The target is the transcriptional regulator MraZ from Parvularcula, and the binder is a small helical protein of 65 residues. Every structure and every verdict on binding given here is computed, not measured at the bench.

Target sequence: MATVEGQVTERGDLRAAARFTGRFPGKLDTKSRVVIPTEFRQQLVAPEVYAFPSLTEDVLQLGTAEMLADLLEAIAGQDVYDEDRWLIEEEITAGVLRLAIDETGRVSLPKNLREHAKLSGPVGFAGRGRHFILADAAWLEARRLKARQAAGRHAETLRARSLPSVQSGRKS

Starting binder sequence: SPAAGFNRYPHPARRGFKELLLRLLQENGATEEEIARVIRRAKEEGMTAEETAMEMIRLLKRVIS

The predicted pose of the binder on its target:
Amino acid sequence: MATVEGQVTERGDLRAAARFTGRFPGKLDTKSRVVIPTEFRQQLVAPEVYAFPSLTEDVLQLGTAEMLADLLEAIAGQDVYDEDRWLIEEEITAGVLRLAIDETGRVSLPKNLREHAKLSGPVGFAGRGRHFILADAAWLEARRLKARQAAGRHAETLRARSLPSVQSGRKS
Amino acid sequence: SPAAGFNRYPHPARRGFKELLLRLLQENGATEEEIARVIRRAKEEGMTAEETAMEMIRLLKRVIS
């Protein structure tokens, strides 16, 4: 691993954004808590995460203040007056929570967050780069299968358009 | 009489958005003086609400880096 000096230099040099990759199973316990994966906790600078309900999916978006700064920048940077922008601003303002991570790596999920993502027991975490998501386990599995099906369709289209090779005998 | 909240009356959600930014700044280590400096600059330069929000976000990115 890099030395402590290397990490200090990285702090002053490459403002290292949190990096969230991978999928990890989890569970909502009887006290409405989940364990944040160790791999994701290692990317945090404080024992806390920001969370809000995804605007487009039945998932929770989680991350550092950097995730929120990027989101708020994208919204505030629009120079076109739009009624939908104000509704989006209102929803984000109402939905953002700061959740403390306890010494065992758990966060308590308020009811509104659990209801948005329909969490009741088995859950999953997935990295999205600069943030991560928490979702019902079945939702996350269905999303994974959908992505594999889409990749299969794209691979066939790419082969048909680019170079006929191992697929030359396949006709749809 | 005023048909437009457009030019004279910022949408109420914009005030909540600004308060979220202030809260994030405070939670992430921005000092009262740093925040006041952004507000003062915004007034001195006649910045719009959008420009002011962008400066607050820039400060936020600086303090969390």

The starting design lays two of its helices, helix 2 and helix 4, against a mostly helical face of MraZ. From helix 2, Phe17, Leu20, Leu21 and Leu24 point into a greasy strip centred on the target's Leu72, reaching Leu68, Ile75 and Val96 around it. At the end of that helix, Glu27 and Asn28 both hydrogen-bond to the target's Tyr50. From helix 4, Met54, Ile57, Leu60 and Ile64 run along the target helix that holds Ala65, Ala69, Glu73 and Ala76, while Lys61 forms salt bridges with Asp70 and Glu73. Near the binder's start, His11 rests on the target's Trp86, and Arg14 pairs with Glu89 but sits close to the like-charged Arg85.

The first variant carries two substitutions in helix 4, M54G and I57T. In the parent sequence, Met54 lies against the target's Glu73 and Ala76, and Ile57 against Leu72 and Glu73. The variant is predicted to bind more weakly, so the parent sequence stands. The model does not settle on a reliable placement, so no new contacts can be read. Both substitutions remove hydrophobic bulk, which probably leaves this part of helix 4 with less to hold on to, though the two effects cannot be separated.

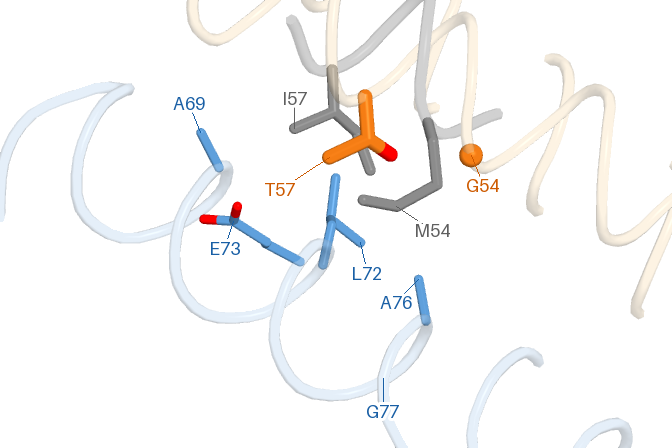
M54G and I57T in helix 4 (old side chains gray, new ones orange), near the target's Leu72, Glu73 and Ala76 (blue). Dashes in these pictures mark polar contacts in a single prediction; the discussion ignores those that don't recur across predictions.

Next comes L21M, a single substitution in helix 2. Leu21 touches the target's Leu72. The variant is a poorer predicted binder and is not carried forward. Met21 still touches Leu72, and no other contact changes, so the contacts do not explain the loss.

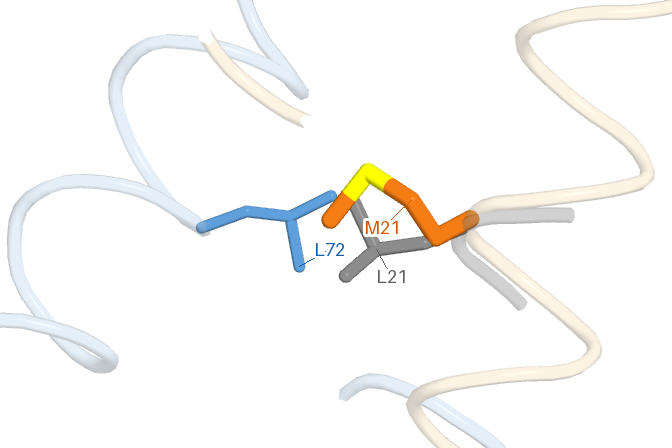
L21M in helix 2, facing the target's Leu72.

The next variant is N28Y, at the end of helix 2, where Asn28 hydrogen-bonds to the target's Tyr50. This substitution is predicted to destabilize the complex, and the parent sequence keeps its asparagine. Tyr28 actually gains contacts: it hydrogen-bonds to both Glu48 and Tyr50 and lies against Tyr50 and Ala65. Elsewhere, however, Leu20 loses Val96, Leu21 loses Leu72, and Glu27 loses its hydrogen bond to Tyr50. The likely reason is size, with the larger ring disturbing its neighbours more than its own contacts repay.

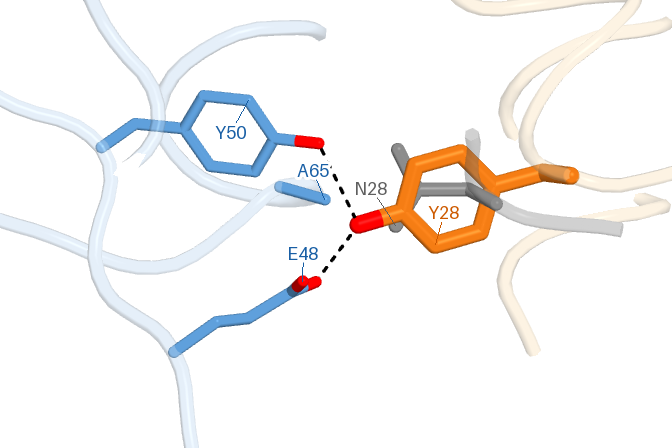
N28Y at the end of helix 2, beside the target's Glu48, Tyr50 and Ala65.

Now L20F and K61R are made together, one in each interface helix. Leu20 contacts the target's Leu72 and Val96; Lys61 lies on Ala69 and forms salt bridges with Asp70 and Glu73. The pair is computed to be favorable, and both substitutions join the parent sequence. Phe20 keeps Leu72 and Val96 and adds Ile92 and Thr93. Arg61 keeps both salt bridges and adds a hydrogen bond to the backbone of Ala69, although it also comes near the like-charged Arg130. A larger hydrophobic side chain at 20 plausibly fills its pocket better, but the gain belongs to the pair, since neither change is tested alone.

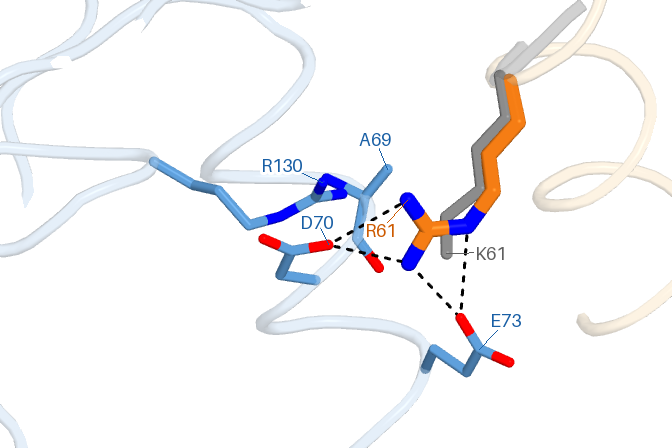
K61R in helix 4, among the target's Ala69, Asp70, Glu73 and Arg130.

S65Q alters the binder's last residue. Ser65 sits in a loop and has no lasting contact with the target. The variant is predicted to bind about as tightly as before, and the parent sequence is left unchanged. Gln65 makes only a marginal contact with the target's Ala16, while Arg61 picks up some packing on Asp70. A chain end with so little contact probably has little influence.

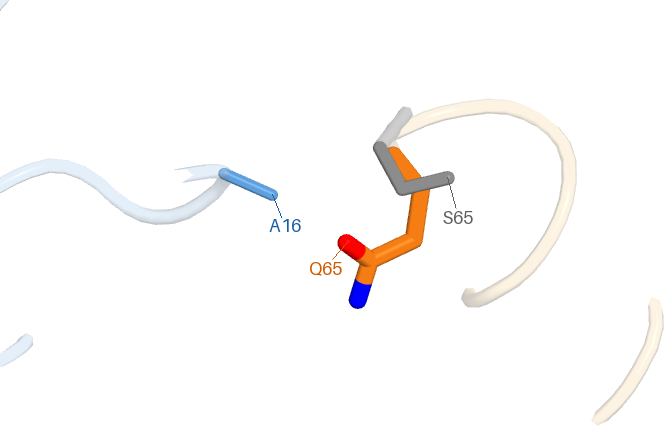
S65Q at the end of the binder chain, near the target's Ala16.

The next variant combines H11N, R14D and M54R. In the parent sequence, His11 rests on the target's Trp86, Arg14 lies on Trp86 and Glu89 and forms a salt bridge with Glu89, and Met54 touches Ala76. Together the three substitutions are predicted to stabilize the complex, and all three are kept. Asn11 stays on Trp86. Asp14 gives up the salt bridge and now sits near the like-charged Glu89. Arg54 hydrogen-bonds to the backbone of Ala76, though close to Arg85, and the binder's Glu50 gains a salt bridge with Arg85. Arg61 loses its contacts with Ala69. The new polar contacts around Ala76 and Arg85 may outweigh what is lost, but the credit cannot be divided among the three.

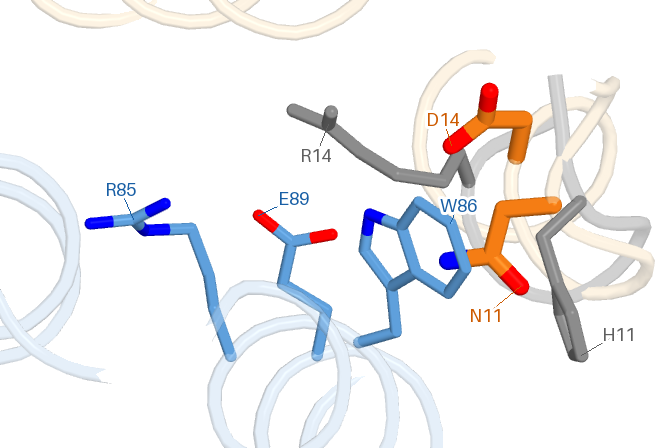
H11N and R14D near the start of the binder, facing the target's Arg85, Trp86 and Glu89.

F17Y, F20Y and I64M come next as a set. Phe17 lies against the target's Leu72 and Glu89; Phe20 against Leu72, Ile92, Thr93 and Val96; Ile64 against Ala65 and Glu66. The variant is predicted to bind far more weakly, and none of it is carried forward. The model offers no trustworthy placement from which to read contacts. The two tyrosines each bring a polar hydroxyl to a largely greasy surface, a plausible source of trouble, but the share due to each substitution is unknown.

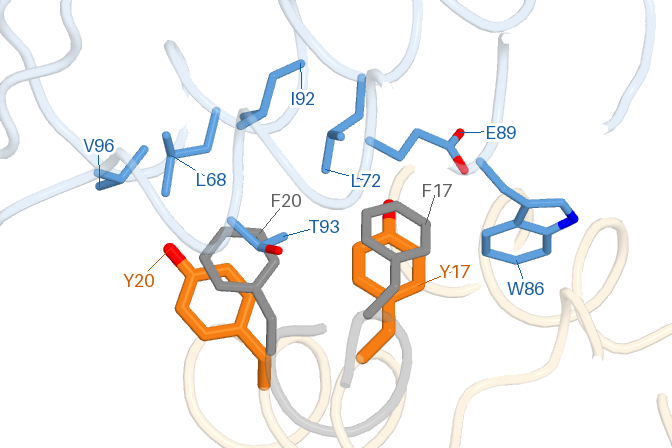
F17Y and F20Y in helix 2, against the target's Leu72, Glu89, Ile92 and Val96.

Two helix 4 substitutions follow, R54K and I57L. Arg54 hydrogen-bonds to the backbone of the target's Ala76 while sitting near Arg85, and Ile57 contacts Leu72 and Glu73. This variant is a poorer predicted binder, so Arg54 and Ile57 stay. Lys54 touches Ala76 but no longer hydrogen-bonds to its backbone, Leu57 keeps Leu72 but not Glu73, and Leu21 loses Leu72. The missing hydrogen bond is a reasonable suspect, although I57L may contribute as well.

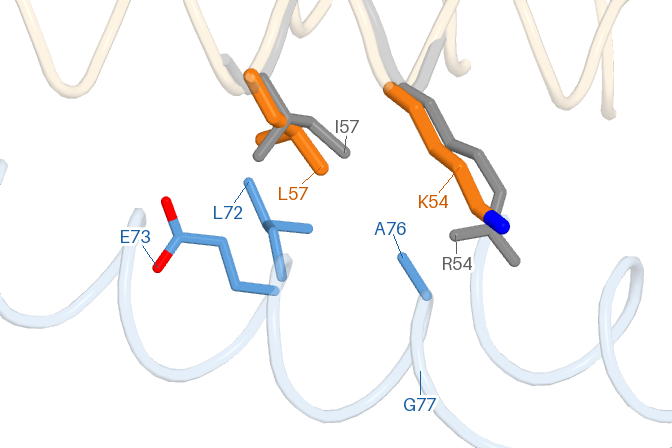
R54K and I57L in helix 4, near the target's Leu72, Glu73 and Ala76.

The next variant holds G16S, R54Y and R61F. Gly16 only grazes the target's Thr93, Arg54 has its hydrogen bond to the backbone of Ala76, and Arg61 forms salt bridges with Asp70 and Glu73. The set is computed to be strongly unfavorable, and the parent sequence is retained. Once more there is no dependable pose. Replacing Arg61 with phenylalanine removes the positive charge that faces two acidic residues, which likely hurts, but the other two substitutions may share the blame.

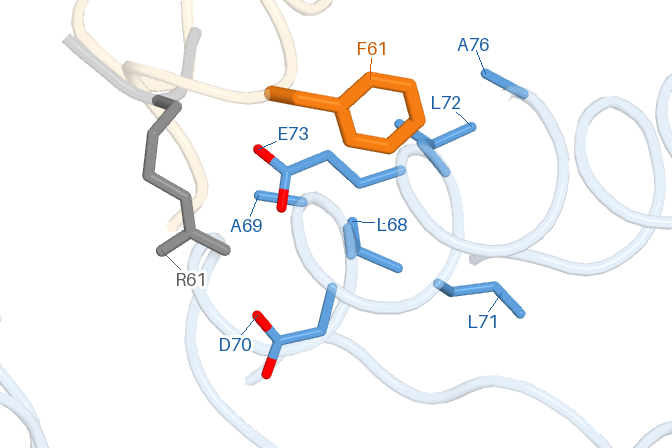
R61F, with the variant laid onto the earlier design's pose, near the target's Asp70, Leu72 and Glu73.

Position 28 is then revisited with N28M alone. Asn28 hydrogen-bonds to the target's Tyr50 and lies against Ala65. The variant is predicted to bind far more weakly, and asparagine stays. The model finds no firm placement for the complex. Methionine's side chain is a poor hydrogen-bonding partner, so losing the link to Tyr50 is the likeliest cause.

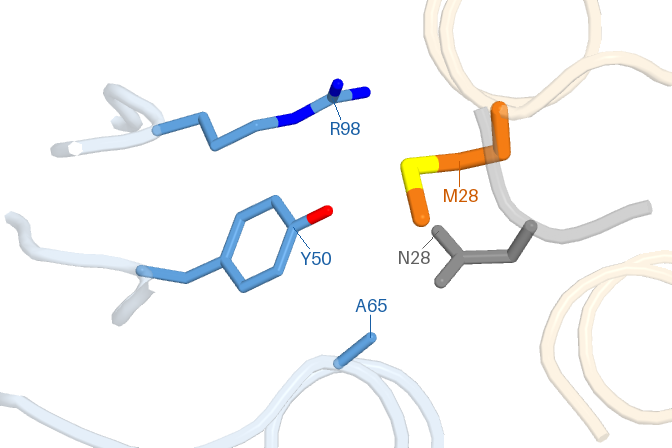
N28M at the end of helix 2, beside the target's Tyr50, Ala65 and Arg98.

F20D, E27R and R61V are tried together. Phe20 sits among the target's Leu72, Ile92, Thr93 and Val96; Glu27 hydrogen-bonds to Tyr50 and forms a salt bridge with Arg98; Arg61 pairs with Asp70 and Glu73. The variant is predicted to destabilize the complex severely, and nothing is kept. No reliable contacts can be listed. On simple grounds, all three look costly: a charge enters a greasy pocket, arginine is set near arginine, and the partner of two acids disappears. Which matters most cannot be told.

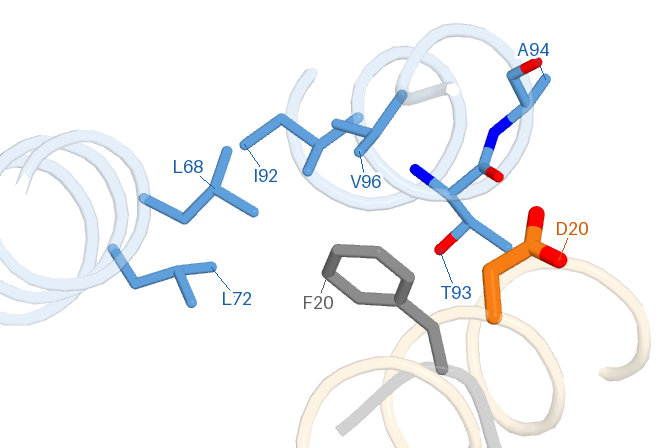
F20D, with the variant laid onto the earlier design's pose, near the target's Leu72, Ile92, Thr93 and Val96.

L60F is a single substitution in helix 4, where Leu60 touches only the target's Ala69. It is predicted to bind more tightly, and Phe60 enters the parent sequence. The new ring contacts Ala65, Leu68, Ala69 and Leu72. Elsewhere, Ala13 moves from Glu90 to Trp86, and Asp14 gains a salt bridge with Arg85 and a hydrogen bond to Trp86. Because the substitution stands alone, the gain can be assigned to it, most likely through the larger hydrophobic surface.

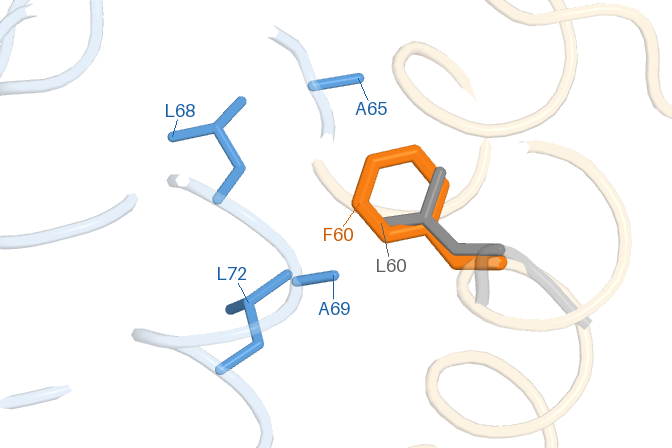
L60F in helix 4, over the target's Ala65, Leu68, Ala69 and Leu72.

The following variant joins E50R, A53K and S65Q. Glu50 lies against the target's Arg85, while Ala53 and Ser65 have no lasting contact. The result is predicted to be level with the parent sequence, which is kept. Lys53 gains a salt bridge with Glu89, but Arg50 now faces the like-charged Arg85, and Asp14 loses its salt bridge with that same residue. Gains and losses in charge pairing may roughly cancel.

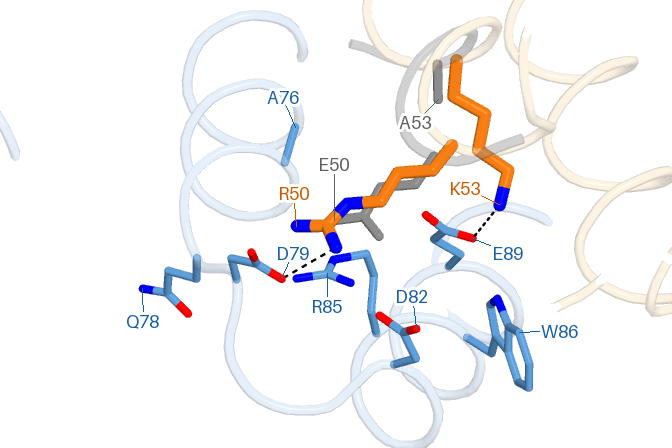
E50R and A53K in helix 4, near the target's Arg85, Trp86 and Glu89.

A53K and S65Q return, this time with V38L in helix 3. None of the three parent residues, Val38, Ala53 or Ser65, has a lasting contact with the target. Again the prediction shows no real change, and the parent sequence stands. Lys53 forms the same salt bridge with Glu89, while Leu38 and Gln65 still touch nothing steadily. Meanwhile Asp14 loses its contacts with Arg85 and Trp86, Ala13 leaves Trp86, and Glu50 comes near the like-charged Glu89. The new salt bridge is probably offset by these losses.

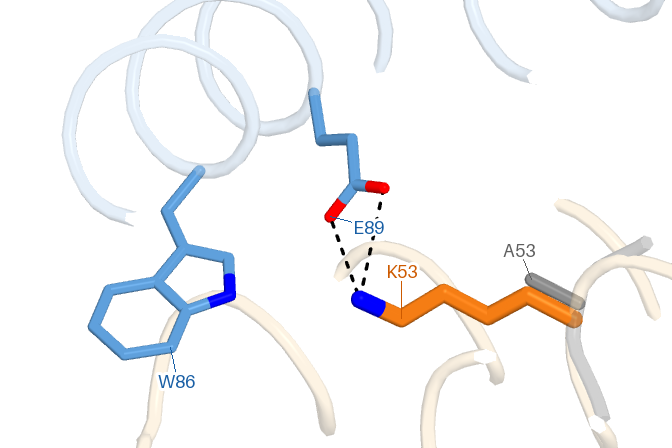
A53K in helix 4, near the target's Trp86 and Glu89.

A13S and F60L are then paired. Ala13 rests on the target's Trp86, and Phe60 covers Ala65, Leu68, Ala69 and Leu72. The variant is predicted to bind more weakly, so both parent residues remain. Leu60 contacts only Ala69, Ser13 shifts to Glu90, and Asp14 loses both its salt bridge with Arg85 and its hydrogen bond to Trp86. The shrunken hydrophobic contact at 60 fits the earlier gain from L60F, though A13S may add to the loss.

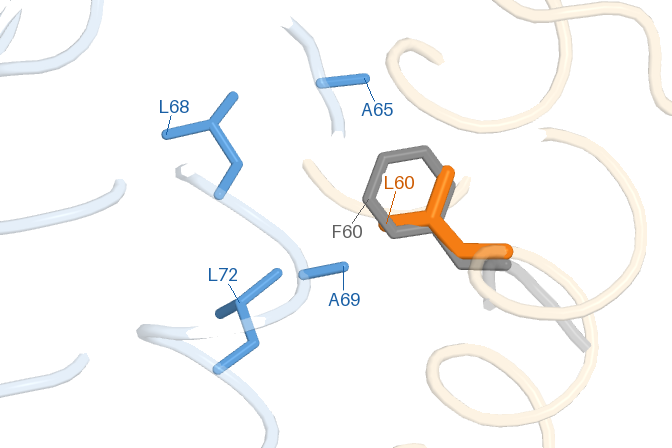
F60L in helix 4, over the target's Ala65, Leu68, Ala69 and Leu72.

F17H and R61K make up another variant. Phe17 lies against the target's Leu72, Glu89 and Ile92, and Arg61 forms salt bridges with Asp70 and Glu73. The pair is computed to be highly unfavorable, and neither substitution is adopted. His17 makes only fleeting contact with Leu72, Glu89 and Thr93. Lys61 keeps Glu73 but loses Asp70, and Ala13 and Asp14 lose their contacts with Trp86 and Arg85. Histidine is smaller and more polar than phenylalanine, which probably suits this greasy spot poorly, but the two substitutions are not separated.

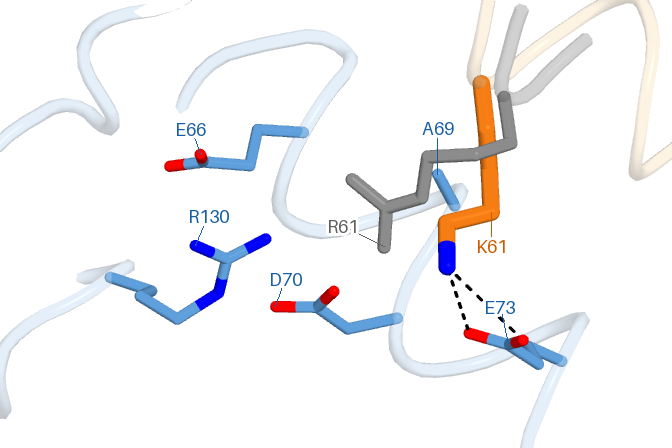
R61K in helix 4, among the target's Asp70, Glu73 and Arg130.

The best design overall is therefore the parent sequence reached with L60F. It differs from the start by H11N, R14D, L20F, M54R, L60F and K61R, and is predicted to bind far more tightly than the starting design.

Final binder sequence: SPAAGFNRYPNPADRGFKEFLLRLLQENGATEEEIARVIRRAKEEGMTAEETAREMIRLFRRVIS

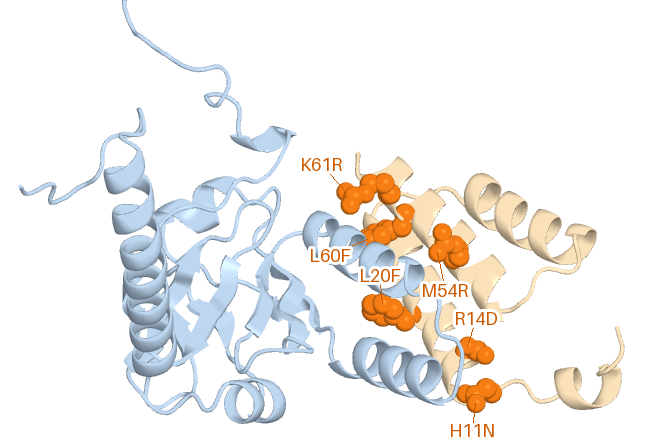
The whole final complex, with the target pale blue, the binder pale orange, and the side chains that differ from the start shown as orange spheres.

Taken together, the predictions favor a binder that covers the target's greasy strip around Leu68, Leu72, Ile92 and Val96 with large, purely hydrophobic side chains. Phenylalanine at 60 has the clearest support, because it is tested alone. Phenylalanine at 17 and 20 also looks well suited, with tyrosine, histidine or aspartate there appearing only in losing combinations. Leucine at 21 is favored over methionine, for reasons the contacts do not show, and isoleucine at 57 seems worth keeping.

Around this core, the predictions favor polar groups matched to particular partners. Asparagine at 28 suits Tyr50, where neither a bulky tyrosine nor a methionine does as well. Glutamate at 27 faces Tyr50 and Arg98, and a positive charge at 61 faces Asp70 and Glu73; the variants that remove these charges fare badly, though always alongside other changes. Arginine at 54, which reaches the backbone of Ala76, looks better than lysine, with the same caution. Positions 38, 53 and 65 appear to matter little in the combinations tried. What to avoid, on this evidence, is polarity or charge in the greasy strip, lost bulk along helix 4, and new surface charges whose gains are paid for by contacts lost nearby.